# Designing a minibinder for a methyltransferase surface

How does a small protein hold on to a helical surface made mostly of aromatic and aliphatic side chains, with arginines scattered among them? Covering nonpolar groups releases water, but the shapes must match, and any buried charge needs a partner. This is the problem posed by our target, a type 12 methyltransferase from a Verrucomicrobiales bacterium. The structures and binding effects described here are all predicted, not measured.

Target sequence: MSDALNQFDPLARPYRLLEYLVFQKSLEQCRFALLPALAGCRRVVTIGEGDGRFVAELVRRYPEIEVDCLEGSQAMIARARAWLPEQAAVTFHHADAFCWDYPVAEYDAVVTCFFLDCFRETTLADWVPRVQQALRPAGCWAVAEFCEGGSGWRRWRSQFWLGIMYAFFRILTSLEAKRLPNWKRLLTETGGRVQEEGTIHGGLLEWSTWCWENTRKFA

Starting binder: MRRRRRLTPEQREILKQEMLERVKEVQEHGFKDKGVAPEFFDEILEAISADDPEALEELIKEVNRRYAGDGSYNPEAVEFLLDMVAFAIMLMR

Folding the sequences together gives this model.
């Protein structure tokens, strides 16, 4: 268990350089595109957010939101705290996201940024319903992820960088995912529907918000 | 963790072979209609294969000279070419 938690801290310096040289601000732009959908939320959970830049901007824009942050790495929690004002309403949970005891129907939003790409579909399939059940009625799941999108040469550009990224993952980490999981199908199969979406960097990155209706009585 | 993370020679070779394969795929499929001039891809592949970052640095200069102010080329595609070359240089150093 603790070994699995530590696997989310192994991003090597060359991957950060890849981000700088190729993506520059695009990853941040993609994460920040989710922020408008969080306006008016009272309680949000972020899962595997990483170095805390998104959470810092979230609480800066919407200081009334209470944020629970699930993070498997103590080193990442320490880095995230450095971005936060001391009075921020943020609670860090050093936890394995797949084992955490999610409260039922307590969150106005769940946020995952570049988290789903790390796992196989079988791992996500057991977990997605548990996260979805943590949403209040009318709540949303906000997602920023890599995408094999684009048309023409932009699609091949997306596939180029995605291939390089997963080669880094294979060499430098023990991440289980070897290709981008079809997380959209997993969300759809639990009844999720896209509310808003967009692409960044010509289709290499995407952001989307997903909602769930109470379908038990209607199905 | 008292040391900087570095790629081992074996890890660099694996990433180099991945780079070569991906550059070949883009050369074969990605630029058939428009974008960056395809003649640079042979030079990129040769320089990566030879572990010759100086050849790649000269290529960056030639790409910049060729496409400076030329509205007939897609600047986003030129940026991709330059990022590809810059990343290859970084893997070698």
């Amino acid at each position: 268990m603790s070994d699995a938690l530590n696997q989310f801290d192994p991003l090597a310096r060359p991957y950060r350089l890849l981000e700088y040289l190729v993506f520059q601000k695009s990853l941040e732009q993609c994460r920040f595109a989710l922020l408008p959908a969080l306006a008016g939320c009272r309680r949000v959970v972020t899962i595997g957010e990483g170095d805390g830049r998104f959470v810092a901007e979230l609480v800066r824009r919407y200081p009334e939101i209470e944020v629970d942050c699930l993070e498997g790495s103590q080193a990442m929690i320490a880095r995230a705290r450095a971005w936060l004002p001391e009075q921020a309403a943020v609670t860090f949970h050093h936890a394995d996201a797949f084992c955490w005891d999610y409260p039922v129907a307590e969150y106005d939003a769940v946020v995952t940024c570049f988290f789903l790409d790390c796992f196989r579909e079988t791992t996500l399939a057991d977990w997605v319903p548990r996260v979805q059940q943590a949403l209040r009625p009318a709540g949303c799941w906000a997602v920023a992820e890599f995408c094999e999108g684009g048309s023409g040469w932009r699609r091949w550009r997306s596939q180029f960088w995605l291939g390089i990224m997963y080669a880094f993952f294979r060499i430098l980490t023990s991440l289980e995912a070897k290709r981008l999981p079809n997380w959209k199908r997993l969300l759809t199969e639990t009844g999720g529907r896209v509310q808003e979406e967009g692409t960044i960097h010509g289709g290499l990155l995407e952001w989307s918000t997903w909602c769930w209706e109470n379908t038990r009585k209607f199905a | 963790m008292r040391r900087r993370r570095r790629l081992t020679p074996e890890q660099r070779e694996i990433l180099k072979q991945e780079m070569l394969e991906r550059v070949k795929e883009v050369q074969e499929h990605g630029f058939k209609d428009k974008g960056v001039a395809p003649e640079f891809f042979d030079e990129i592949l040769e320089a990566i294969s030879a572990d010759d970052p100086e050849a790649l640095e000269e290529l960056i200069k030639e790409v910049n000279r060729r496409y400076a102010g030329d509205g007939s080329y897609n600047p986003e595609a030129v940026e991709f070419l330059l990022d590809m070359v810059a990343f290859a240089i970084m893997l070698m150093r």

The 93-residue starting binder is the first running best. Every variant is built on the running best and compared with it.

## H29W, A77Y and F80T

Binder His29 touches target Trp156, and Ala77 touches Trp153. Phe80 lies against the target's Trp153, Arg157, Phe160 and Trp161. With these replacements, predicted binding weakens sharply, and they are dropped. No reliable bound arrangement emerges. Threonine probably cannot fill the phenyl ring's space, though the bulkier rings at 29 and 77 may also interfere.

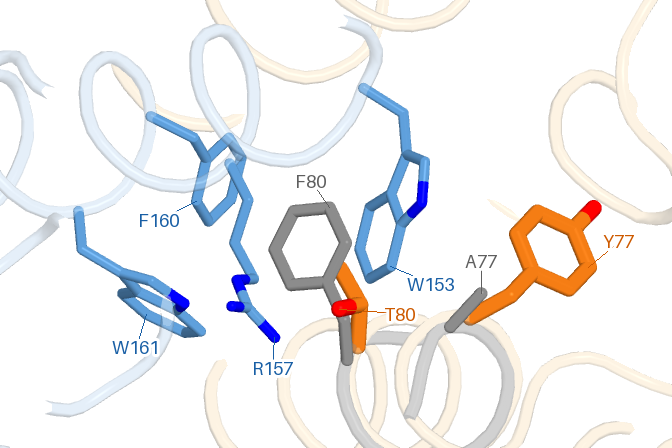
F80T and A77Y overlaid on the earlier pose near target Trp153, Arg157, Phe160 and Trp161, with old side chains gray, new ones orange and target residues blue. These views use one predicted model apiece and draw its polar contacts as dashes; a bond that most other predictions lack is treated as absent in the text.

## R5L and L15M

Binder Arg5, in the opening loop, touches target Ala12. Leu15, in helix 1, meets target Ala167, Phe168 and Ile171. Here the pair raises predicted binding, giving a new running best. Leu5 grazes target Arg13 and Pro14, and Met15 keeps leucine's partners, although binder Glu76 loses its salt bridge to target Arg157. Flexible methionine may fit better, or removing a positive charge near Arg13 may help.

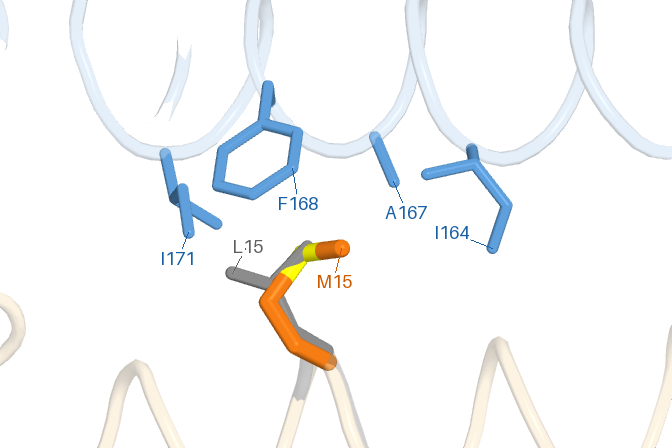
L15M beside target Ala167, Phe168 and Ile171.

## M15S and F80Y

Binder Met15 covers target Ala167, Phe168 and Ile171, while Phe80 sits in the aromatic cluster around target Phe160. The modelled grip of this variant loosens greatly, so it is discarded. Its placement is uncertain. Serine would leave nonpolar surface uncovered, and tyrosine could bury an unpaired hydroxyl.

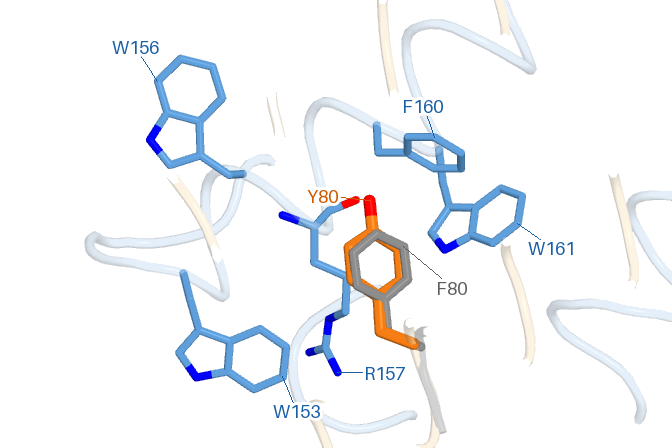
F80Y overlaid on the earlier pose among target Trp153, Arg157, Phe160 and Trp161.

## M19R and D83N

Binder Met19 contacts target Phe160 and Ile164, and Asp83 contacts Trp161. With M19R and D83N, computed binding falls steeply, and neither is kept. The model finds no convincing complex. Burying arginine's charge seems the likelier cost, since asparagine preserves aspartate's shape.

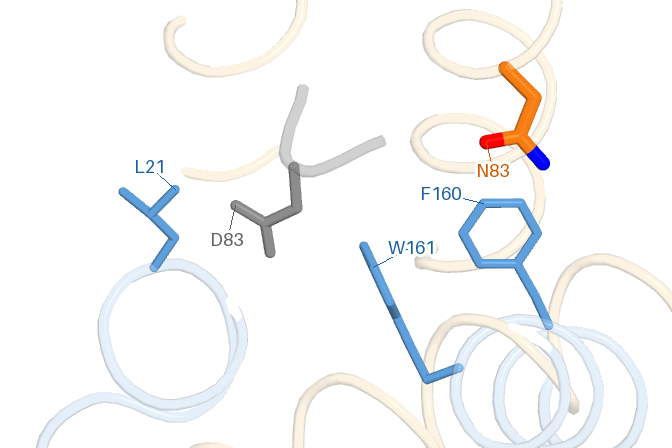
D83N overlaid on the earlier pose near target Leu21, Phe160 and Trp161.

## M15R and S49A

Binder Met15 occupies the nonpolar patch by target Phe168, whereas Ser49, in helix 2, has no lasting target contact. Here the replacements greatly lower predicted binding and are rejected. No dependable pose remains. Suspicion falls on Arg15, which would bring a charge into that patch.

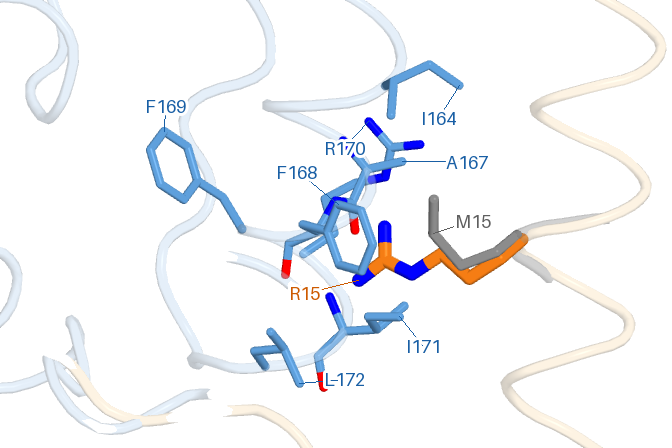
M15R overlaid on the earlier pose beside target Ala167, Phe168 and Ile171.

## M15L and K34D

The first replacement restores the binder's leucine at the patch Met15 covers, and the second reverses the charge of loop residue Lys34, which touches target Trp153. The predicted grip loosens, and the running best stands. Both positions keep their partners, while binder Arg22 loses touch with target Gly163. These contacts do not clearly explain the decline.

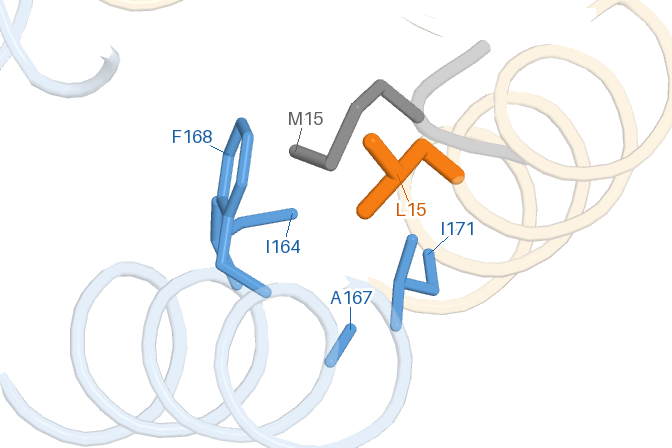
M15L beside target Ile164, Ala167, Phe168 and Ile171.

## E25D and F87R

Binder Glu25 only brushes target Trp156. Phe87, in helix 4, nestles among target Leu18, Trp161, Ile164 and Phe168. With E25D and F87R, modelled binding weakens severely, and both are abandoned. The binder cannot be placed with confidence, plausibly because this hydrophobic pocket compensates poorly for stripping water from arginine.

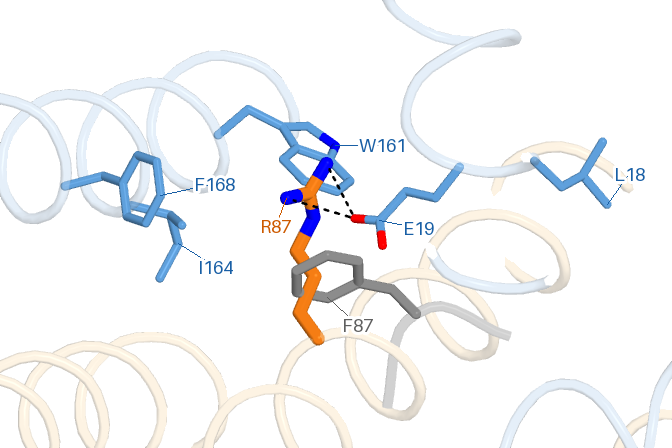
F87R near target Leu18, Trp161, Ile164 and Phe168.

## L7K, E76M and M90F

Binder Leu7 touches target Pro14, Phe168 and Leu172. Glu76 touches target Trp153 and pairs with Arg154, and Met90 meets Leu17 and Leu21. Here the combination lowers computed binding and is set aside.

The binder shifts. Lys7 makes no stable contact, Met76 touches target Trp153 and Gly202 but cannot form a salt bridge, and Phe90 retains only Leu21. Also lost are the binder Gln11 hydrogen bond to the target Ile171 backbone, the Glu18 salt bridge to target Arg170, and the Phe87 contact with target Phe168. Weakening both ends of the interface may let it slip.

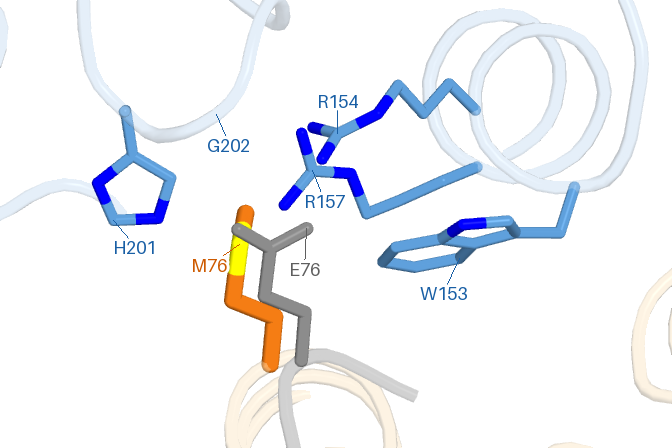
E76M near target Trp153, Arg154, Arg157 and Gly202.

## F80I and F87Y

Binder Phe80 fills the cluster around target Phe160, and Phe87 the pocket between Leu18 and Phe168. This variant's predicted grip loosens, so both phenylalanines stay. In a shifted pose, Ile80 keeps target Trp153 and Arg157 and gains Trp156, but gives up Phe160 and Trp161. Tyr87 holds only Trp161 and Ile164. Binder Val23 and Val26 also leave target Phe160, suggesting that nonpolar character needs the matching shape.

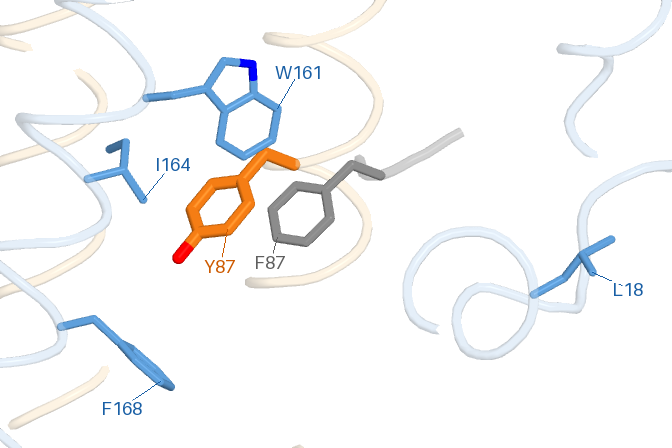
F87Y near target Leu18, Trp161, Ile164 and Phe168.

## R3P, R22L and A86R

Binder Arg22 lies against target Phe160 and Gly163, while Arg3 and Ala86 have no persistent target partners. With these replacements, predicted binding improves, and all enter the running best. Leu22 adds target Ile164 to its contacts, binder Pro3 and Arg2 reach target Tyr20, and Arg86 stays unengaged. Binder Phe87 gains target Leu17, though Val23 loses Phe160. Leucine probably suits this nonpolar stretch better than arginine, and proline may steady the loop, but their contributions cannot be separated.

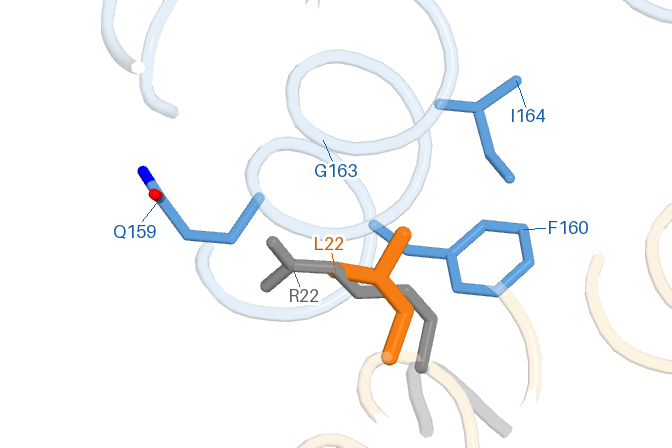
R22L beside target Phe160, Gly163 and Ile164.

## G30A and M90A

Binder Gly30, in helix 1, skims target Trp153 and Trp156, and Met90 now touches Leu21. Here the two alanines raise modelled binding and are carried forward. Ala30 rests against both tryptophans, Ala90 meets target Leu17, and the binder's opening loop gains contacts with target Arg13, Pro14 and Arg16. The added methyl at 30 may fill a gap and stabilize the helix, while trimming 90 may let the loop settle.

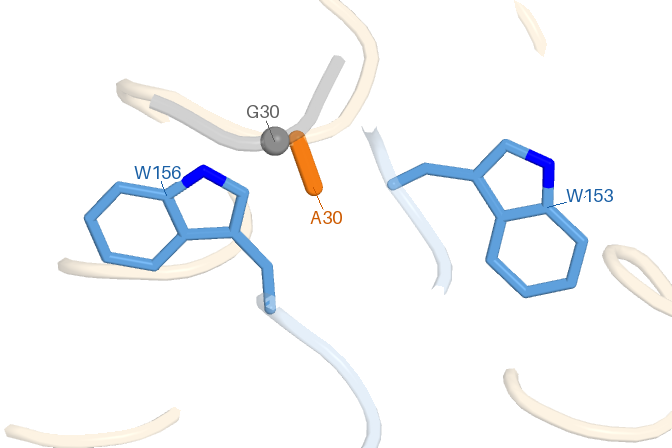
G30A beside target Trp153 and Trp156.

## E18D and A90K

Binder Glu18 touches target Ala167 and forms a salt bridge with Arg170, while Ala90 faces Leu17. The computed grip loosens drastically, and the variant is dropped. No trustworthy pose is found. The shorter aspartate may fall short of Arg170, or lysine may crowd a nonpolar spot with its charge.

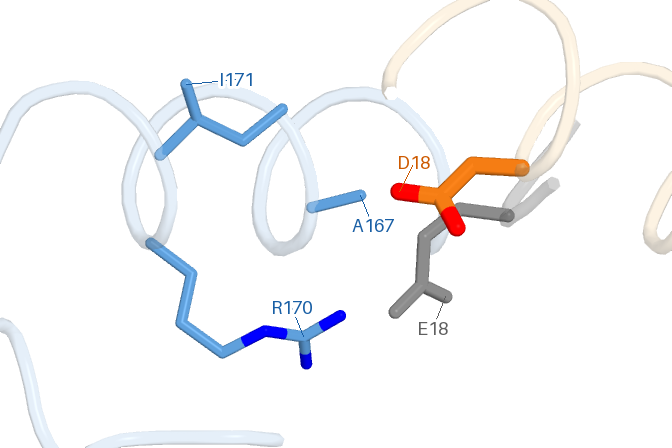
E18D near target Ala167, Arg170 and Ile171.

## F80I and F87W

Binder Phe80 still occupies the aromatic cluster, and Phe87 now contacts target Leu17, Leu18, Leu21, Trp161, Ile164 and Phe168. With this pair, predicted binding weakens greatly, and the running best is unchanged. The complex is no longer well defined. Tryptophan may overfill its pocket, but Ile80, present in an earlier weakened variant too, could share the blame.

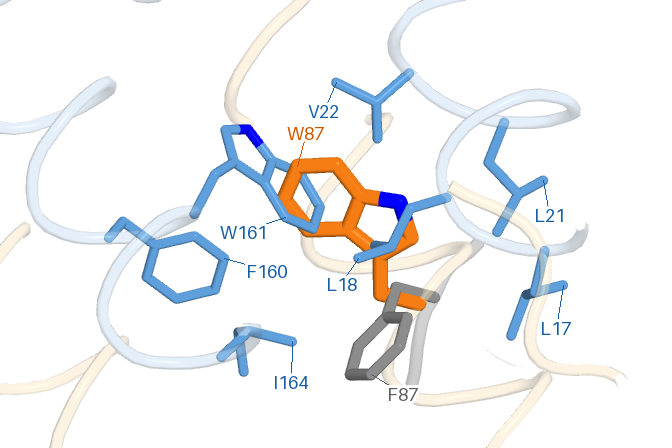
F87W overlaid on the earlier pose among target Leu17, Leu18, Leu21, Trp161 and Ile164.

## V23W and F31Y

Binder Val23 again touches target Phe160, and loop residue Phe31 touches Trp153. Here the larger side chains sharply lower predicted binding and are not retained. Trp23 only grazes Phe160, and Tyr31 has no lasting target contact. The extra bulk apparently disrupts the fit.

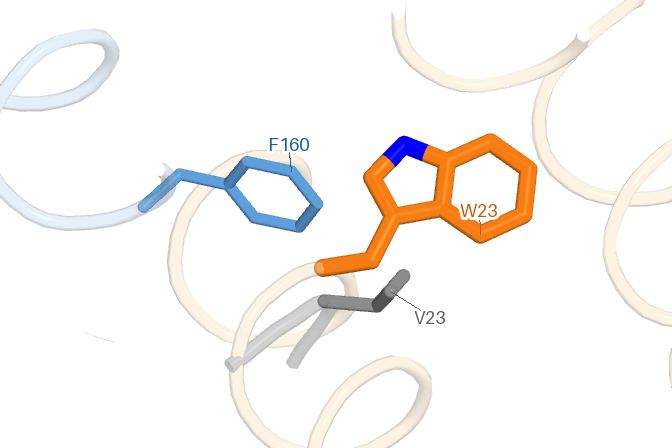
V23W beside target Phe160.

## R6G and E25R

Binder Arg6 lies against target Arg13 despite their like charges, and Glu25 lightly touches Trp156. The modelled grip loosens, so neither replacement is adopted. Gly6 makes only faint contact with Arg13, and Arg25 finds no steady partner. Lost packing and a floppier loop may outweigh any relief from repulsion.

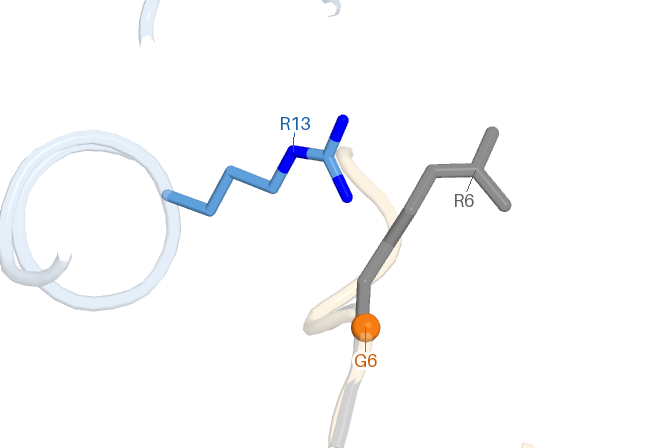
R6G beside target Arg13.

## F80R and M84E

Binder Phe80 and Met84, a helical turn apart, both cover target Phe160. With F80R and M84E, computed binding weakens profoundly, and both are discarded. No credible bound structure results. Even if the new charges pair, they probably cannot repay the cost of entering the aromatic cluster.

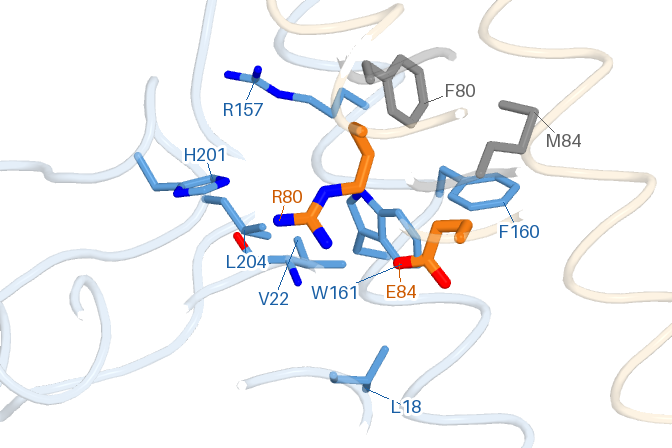
F80R and M84E overlaid on the earlier pose near target Arg157, Phe160 and Trp161.

## The final design

The best design overall carries R3P, R5L, L15M, R22L, G30A, A86R and M90A. It is predicted to bind far better than the start, with a confidently modelled interface.

Final binder: MRPRLRLTPEQREIMKQEMLELVKEVQEHAFKDKGVAPEFFDEILEAISADDPEALEELIKEVNRRYAGDGSYNPEAVEFLLDMVRFAIALMR

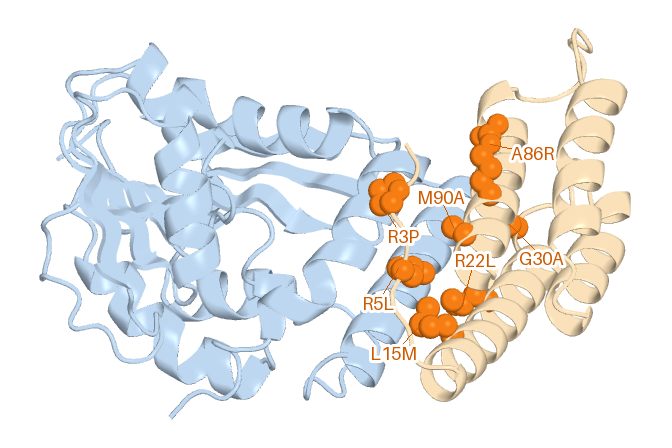
The final complex, with the target pale blue, the binder pale orange and side chains that differ from the start as orange spheres.

## What this target wants from a binder

The predictions favor a closely fitted nonpolar face formed by binder helices 1 and 4. Phenylalanine is preferred at 80, against target Trp153, Phe160 and Trp161, and at 87, between Leu18, Ile164 and Phe168. Methionines at 15, 19 and 84 and leucine at 22 extend that face, with small side chains at 23, 30 and 90. Binder Pro3, Leu5, Leu7 and Phe31 add contacts from the loops.

Polar groups are favored at the rim, where binder Glu18 pairs with target Arg170, Glu76 pairs with Arg154 and Arg157, and Gln11 hydrogen-bonds to the Ile171 backbone. Because the replacements come in groups, each preference is an inference. Together, the predictions argue against putting charges into the nonpolar face, shrinking its main side chains, or adding hydroxyls and larger rings where the fit is already close.